Biochemist: The target is a YjbQ family protein from Acidilobus.

Target sequence: MKFINETLDVRTRDRFDVIDVTDRVREFLYRNNVTNGLLMISVPHTTAAVTINEAETGLMDDILTAVKRLFEPGGPWKHNLIDNNAHAHIAASFIGNSRCLAVINGSPKLGRWQRVLLVEMDGPRTRHLELTFIGE

Starting minibinder: GPSLAELLQFAQENNPQALADAAYILYLQKQAEQIGQRFFNALFRRLRRGEEASEEDDRLFRAALGYFAQAEREMQALEQYLDENDPEYRRYFH

The predicted pose of the binder on its target:
Amino acid sequence: MKFINETLDVRTRDRFDVIDVTDRVREFLYRNNVTNGLLMISVPHTTAAVTINEAETGLMDDILTAVKRLFEPGGPWKHNLIDNNAHAHIAASFIGNSRCLAVINGSPKLGRWQRVLLVEMDGPRTRHLELTFIGE
Amino acid sequence: GPSLAELLQFAQENNPQALADAAYILYLQKQAEQIGQRFFNALFRRLRRGEEASEEDDRLFRAALGYFAQAEREMQALEQYLDENDPEYRRYFH
Repeated sequence: MKFINETLDVRTRDRFDVIDVTDRVREFLYRNNVTNGLLMISVPHTTAAVTINEAETGLMDDILTAVKRLFEPGGPWKHNLIDNNAHAHIAASFIGNSRCLAVINGSPKLGRWQRVLLVEMDGPRTRHLELTFIGE
Repeated sequence: GPSLAELLQFAQENNPQALADAAYILYLQKQAEQIGQRFFNALFRRLRRGEEASEEDDRLFRAALGYFAQAEREMQALEQYLDENDPEYRRYFH
């Protein structure tokens, strides 16, 4: 039984950004010679999120468009009296900041079109991607 | 093979009998993820207190793996059934 935890740095480029981190996850599993178990993928930040979806350029833009429409950056949010990022805090709460996946034969169990996406909503920043594996 | 989202859309439009099977697979995947997150949260809380993993942690771990495995089996079975028995599935995805 292995317990492996690493923190990876992901640089985001804009206030709103979507980064496909799937290959970073696969490399982590490969480097650690894992086979079967559970993987937790987490961004320990209140203003960024993690989701699993297709990494098609239009859909990635649509995710950001949806975030901006549902959680308007300039909206009448009380937190904006302190920091101009209430939209990011709220959206991250709805999208979520962690995902749990099965690992099978050294690979994260993802459907053909599924990718692990980091959603930046208050960048550009260096974000931490925490990867935790438990299994064989 | 198609994604579960593609199968749900196909089933809704073309094979209502298969829709229940696809929805069940979605349920299994959501249960697996939820239980896996409970496992990690419980384990991390215990470790922060300086404690070791418990039998409850082991049960959550195995349950999450079980739901993931069942979801995979049901997905493969549904894909095989549709490929063999549904001409619209074959035309839509082949």

Structural biologist: All structures and outcomes here are predictions, not measurements.

Biochemist: What does Leu47Arg do in the binder's second helix?

Structural biologist: It is predicted to improve binding, and becomes the baseline. The starting design has no reliable placement on the target, whereas this mutant docks with Arg47 against target Phe3. Arginine may suit the spot because it can lie along an aromatic ring while keeping its charge near water.

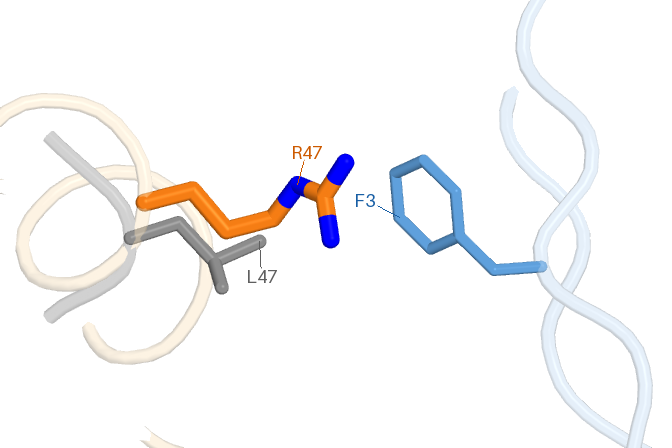
Leu47Arg beside target Phe3, with the old side chain gray, the new one orange and target residues blue. In every panel, a dashed line is a polar contact in that particular model; the text counts only contacts that most of the models share.

Biochemist: And Ser3Asp/Glu52Pro, both in loops?

Structural biologist: Computed binding goes up, so both carry forward. Binder Ser3 only grazes target Arg112, while Asp3 rests on target Gly111. Position 52 makes no lasting contact either way, and binder Gln37 gains a hydrogen bond to target Ser98. A negative charge may suit this basic target loop, but neither mutation is tested alone.

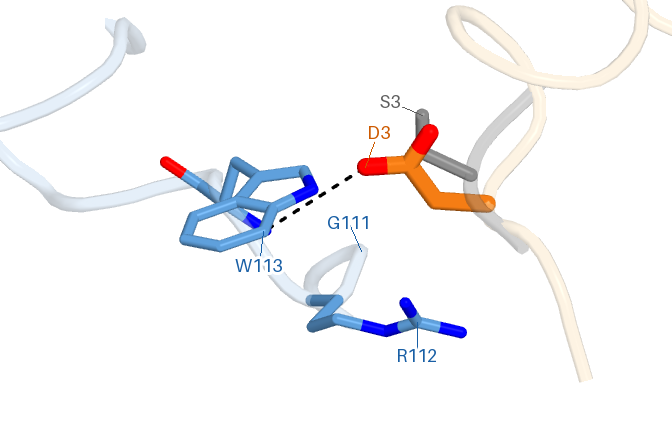
Ser3Asp near target Gly111, Arg112 and Trp113.

Biochemist: How does Gly36Asp fare in helix 2?

Structural biologist: It is predicted to impair binding severely. Binder Gly36 sits just within reach of target Leu38 and Cys100, and the mutant has no dependable placement. That nonpolar spot probably has little room for a charged side chain.

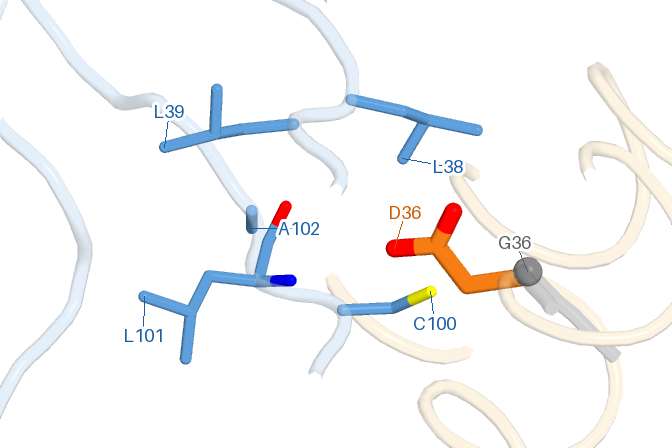
Gly36Asp with target Leu38, Cys100 and their neighbors.

Biochemist: What about Phe61Ser/Glu72Asp in helix 3?

Structural biologist: Computed binding drops sharply, leaving no credible complex. In the baseline, Phe61 lies against target Met1, Leu38 and Ile134, and Glu72 forms a salt bridge with target Lys109. Serine gives up hydrophobic bulk and aspartate shortens the acid's reach, so either could be responsible.

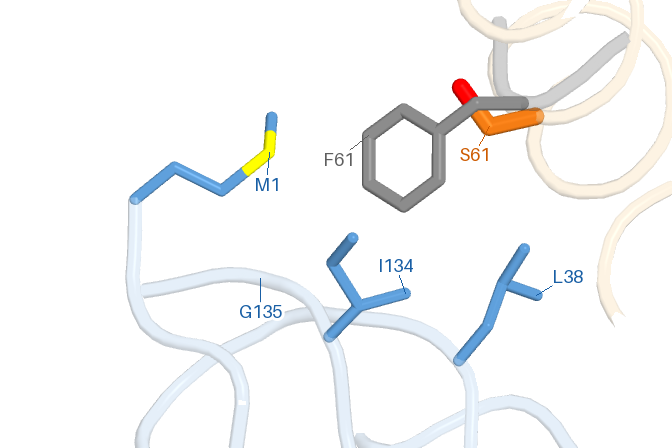
Phe61Ser facing target Met1, Leu38 and Ile134.

Biochemist: What happens with Pro2Tyr/Phe44Leu/Phe68Val?

Structural biologist: This mutant is predicted to diminish binding greatly, and its placement is uncertain. Beforehand, binder Pro2 brushes target Arg112, Phe44 meets target Thr132, and Phe68 in helix 3 covers target Leu38, Leu101 and Ala102. Valine may be too small for that patch, though the three effects cannot be separated.

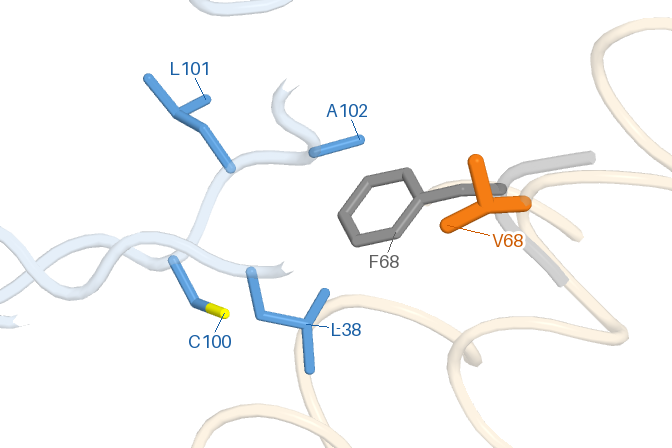
Phe68Val, overlaid on the earlier pose, near target Leu38, Leu101 and Ala102.

Biochemist: And Asp3Pro/Glu33Trp?

Structural biologist: Computed binding goes far down, with no convincing docked structure. The baseline's Asp3 touches target Gly111, while its Glu33, in helix 2, rests on target Cys100 and hydrogen-bonds to that residue's backbone. Bulky tryptophan lacks glutamate's acceptor oxygens, which may matter, as may the altered loop.

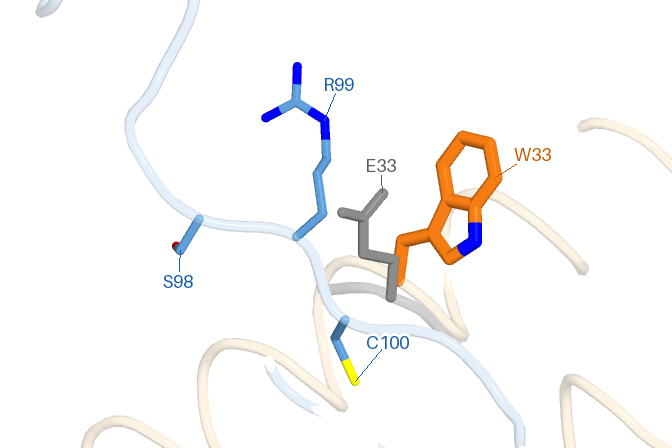
Glu33Trp beside target Ser98, Arg99 and Cys100.

Biochemist: What does Glu33Asp/Phe39Gln do in helix 2?

Structural biologist: The pair is predicted to impair binding heavily, and no trustworthy pose emerges. Aspartate keeps the charge but may fall short of the target's Cys100 backbone. Glutamine, meanwhile, puts a polar group where binder Phe39 leans on target Ile134.

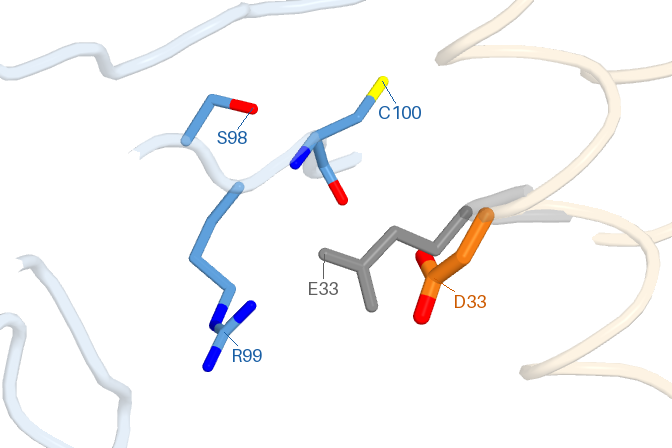
Glu33Asp, overlaid on the earlier pose, near target Ser98, Arg99 and Cys100.

Biochemist: How about Gln37Leu/Phe44Leu in the same helix?

Structural biologist: Together they are predicted to boost binding, and both join the baseline. Binder Gln37 hydrogen-bonds to target Ser98, including its backbone; Leu37 instead nestles against target Met40, Ser98, Arg99 and Cys100. Binder residue 44 shifts from target Thr132 to Phe3, and binder Phe68 picks up target Cys100. Broader nonpolar packing plausibly outweighs the lost hydrogen bonds. Phe44Leu also appears in the earlier unfavorable triple, so its own contribution is unclear.

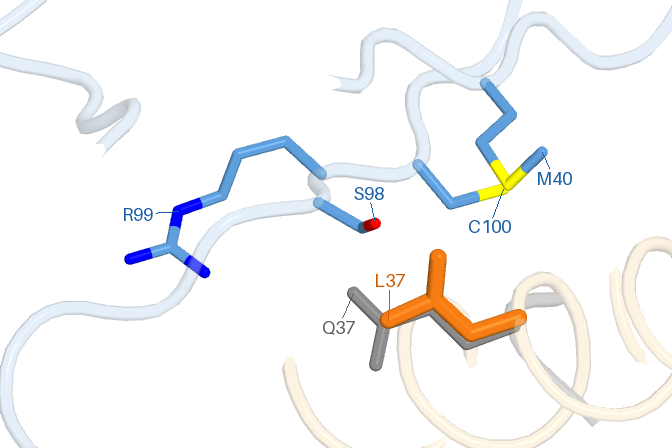
Gln37Leu against target Met40, Ser98, Arg99 and Cys100.

Biochemist: What comes of Pro2Asp/Asn41Tyr/Phe68Asn?

Structural biologist: Computed binding goes down. Binder residue 2 trades a faint touch on target Arg112 for a salt bridge with target Lys109. Where Asn41 skims target Met40, Tyr41 presses on it and hydrogen-bonds to target Ser98. But Asn68 keeps only target Ala102, losing Leu38, Cys100 and Leu101. The new contacts apparently cannot repay that lost hydrophobic cover.

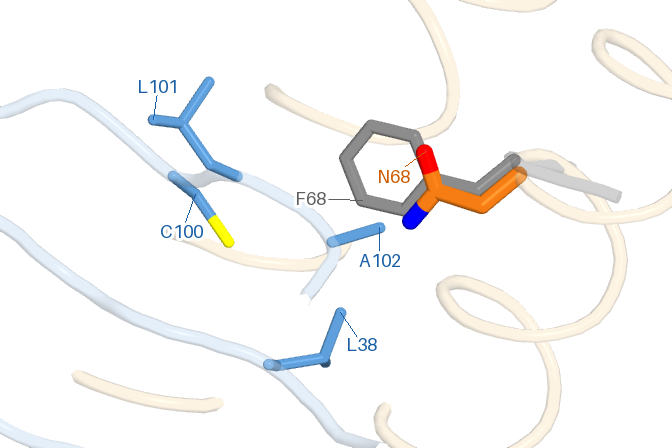
Phe68Asn with target Leu38, Cys100, Leu101 and Ala102.

Biochemist: And Phe40Tyr, in helix 2?

Structural biologist: It is predicted to diminish binding sharply. Binder Phe40 sits among the target's strand residues Leu38, Leu39, Met40, Cys100, Thr132 and Ile134, of which tyrosine retains only Met40 and Thr132. Binder Leu37 also loses target Met40 and Leu44 loses target Phe3, although binder Phe39 gains Met40. The hydroxyl is probably hard to accommodate in this largely nonpolar site, unsettling the surrounding fit.

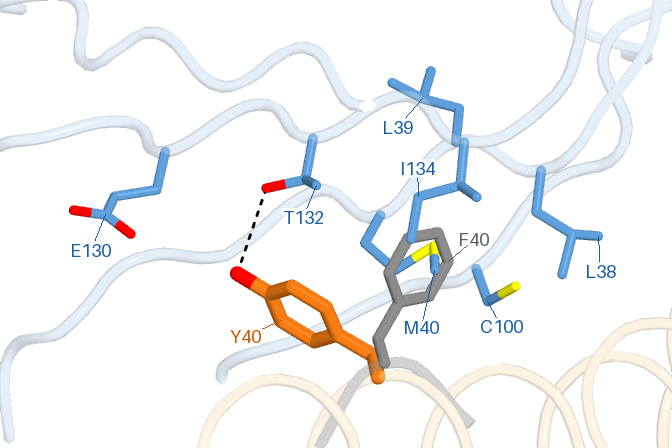
Phe40Tyr amid target Leu38, Met40, Cys100, Thr132 and Ile134.

Biochemist: What does Glu6Lys/Glu33Ile give?

Structural biologist: Computed binding falls steeply, and the binder no longer docks reliably. Its Glu6, in helix 1, normally forms a salt bridge with target Arg112 and both touches and hydrogen-bonds to target Trp113. Lysine there could repel the arginine, while isoleucine's side chain cannot replace Glu33's hydrogen bond to target Cys100.

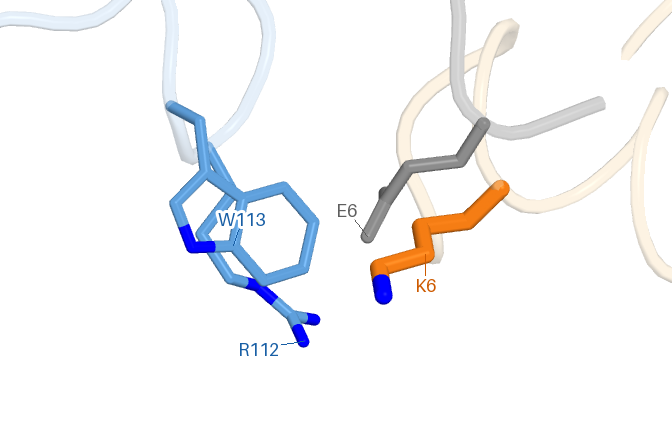
Glu6Lys beside target Arg112 and Trp113.

Biochemist: How does Leu44Trp/Phe68Met compare?

Structural biologist: It is predicted to impair binding greatly. Binder Trp44 keeps target Phe3 and adds Asn5 and Thr132. Met68 holds target Leu38, Leu101 and Ala102 but loses Cys100, and binder Glu33 stops packing against target Arg99. These modest shifts don't readily explain so large a drop.

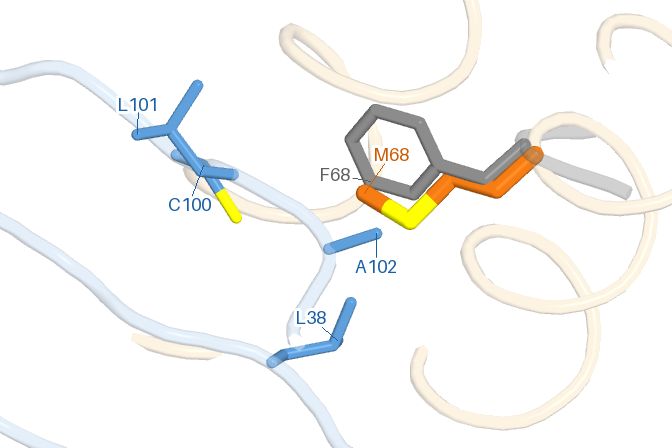
Phe68Met facing target Leu38, Cys100, Leu101 and Ala102.

Biochemist: What about Leu19Tyr/Leu43Val/Asp58Val?

Structural biologist: Computed binding goes up, making this the baseline. Binder positions 19 in helix 2 and 58 in helix 3 have no persistent target contact before or after. In helix 2, Leu43 rests on target Phe3, whereas Val43 merely grazes target Ile134. The contacts don't account for the gain, and no single mutation can take credit.

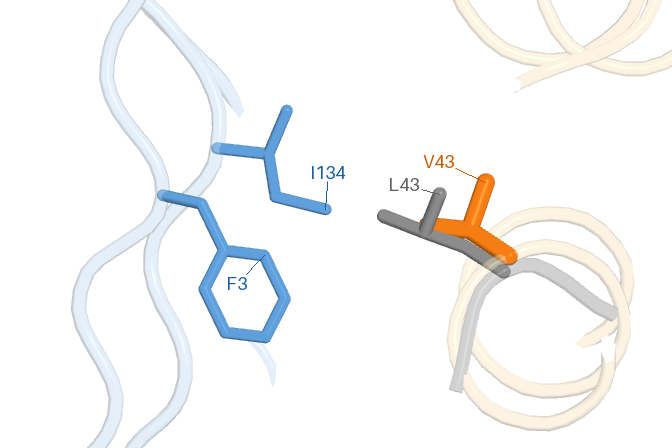
Leu43Val near target Phe3 and Ile134.

Biochemist: And Phe40Ala/Ser54Asp?

Structural biologist: That pair is predicted to diminish binding. Of Phe40's broad footprint, alanine keeps only target Met40, while binder loop position 54 has no stable contact either way. Binder Asn41, Val43 and Leu44 gain target Met40, Phe3 and Thr132, respectively, but Glu33 loses a salt bridge to target Arg99 and Phe61 loses target Ile134. Removing the ring probably leaves a gap that repacking only partly offsets.

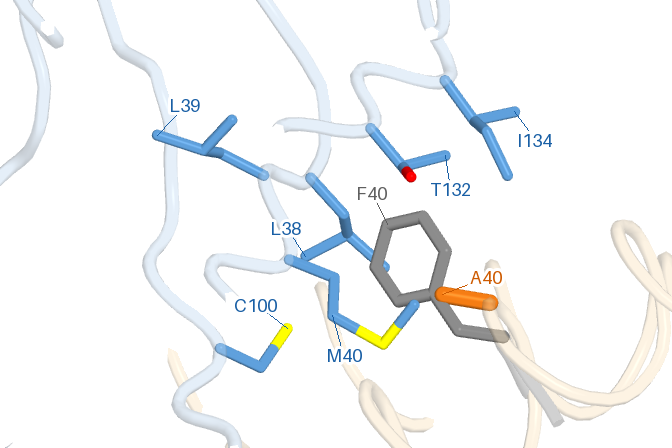
Phe40Ala amid target Leu38, Met40, Cys100, Thr132 and Ile134.

Biochemist: What happens with Glu33Leu/Phe61Tyr/Ala64Pro?

Structural biologist: Computed binding plunges, with no reliable complex. Leucine cannot reproduce Glu33's polar bonds to target Arg99 and Cys100. Tyrosine adds a hydroxyl where Phe61 meets target Met1, Leu38 and Ile134, and proline may distort helix 3 where Ala64 touches target Leu38. Any of these could contribute.

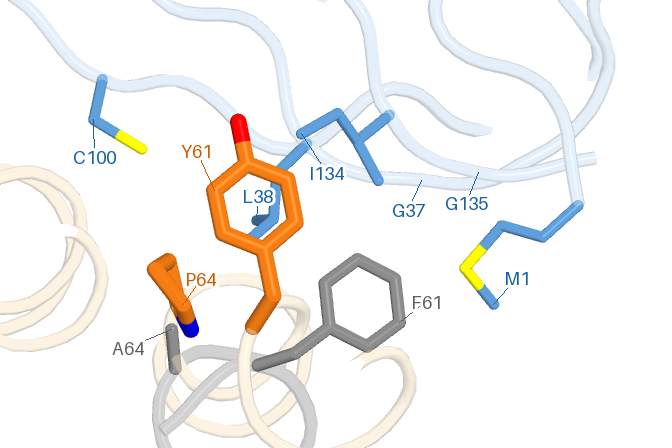
Phe61Tyr/Ala64Pro, overlaid on the earlier pose, near target Met1, Leu38 and Ile134.

Biochemist: And Glu33Lys?

Structural biologist: It is predicted to impair binding severely, and the pose becomes uncertain. Binder Glu33 pairs with target Arg99 and hydrogen-bonds to the Cys100 backbone; lysine probably forfeits both and repels the arginine. This single mutation isolates the position's importance, consistent with every other mutant that replaces Glu33.

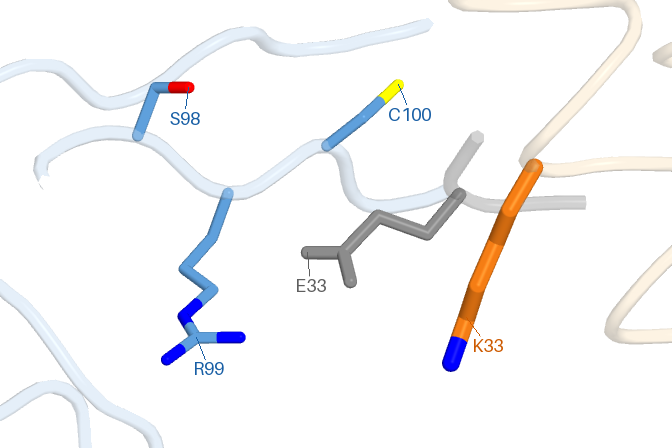
Glu33Lys beside target Ser98, Arg99 and Cys100.

Biochemist: Which design is best overall?

Structural biologist: The one carrying Ser3Asp/Leu19Tyr/Gln37Leu/Leu43Val/Phe44Leu/Leu47Arg/Glu52Pro/Asp58Val. Its computed binding is far above the starting design's, and its interface is confidently predicted.

Final sequence: GPDLAELLQFAQENNPQAYADAAYILYLQKQAEQIGLRFFNAVLRRRRRGEPASEEDVRLFRAALGYFAQAEREMQALEQYLDENDPEYRRYFH

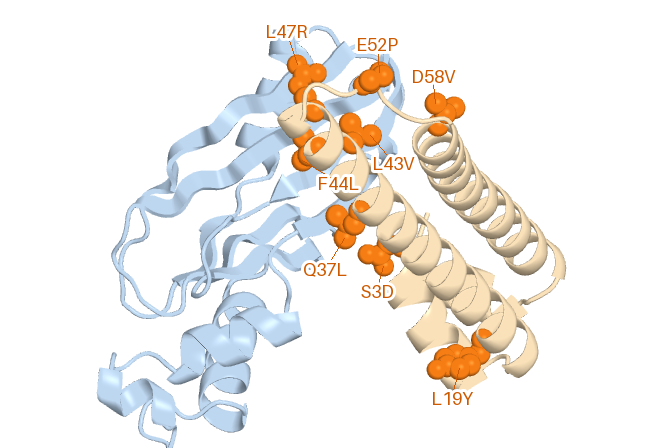
The final complex, with the target pale blue, the binder pale orange and side chains that differ from the start as orange spheres.

Biochemist: So what does this target want from a binder?

Structural biologist: The predictions favor hydrophobic cover over the target's strands, especially around Leu38, Met40, Cys100 and Ile134. Binder Phe40 is central, supported by Phe39, Phe61 and Phe68, though those three are changed only in combinations. The favored binder also has leucine at 37 and 65, small residues at 36 and 64, and Leu44 and Arg47 against target Phe3.

Around that core, they favor acidic binder residues: Glu33 for target Arg99 and the Cys100 backbone and, less certainly, Glu6 and Asp3 near target Trp113 and Glu72 for target Lys109.

They most clearly disfavor lysine at binder position 33, aspartate at 36 and tyrosine at 40. The combined mutants also suggest avoiding other replacements for Glu33, smaller or polar substitutes for the core phenylalanines, and proline within a contacting helix.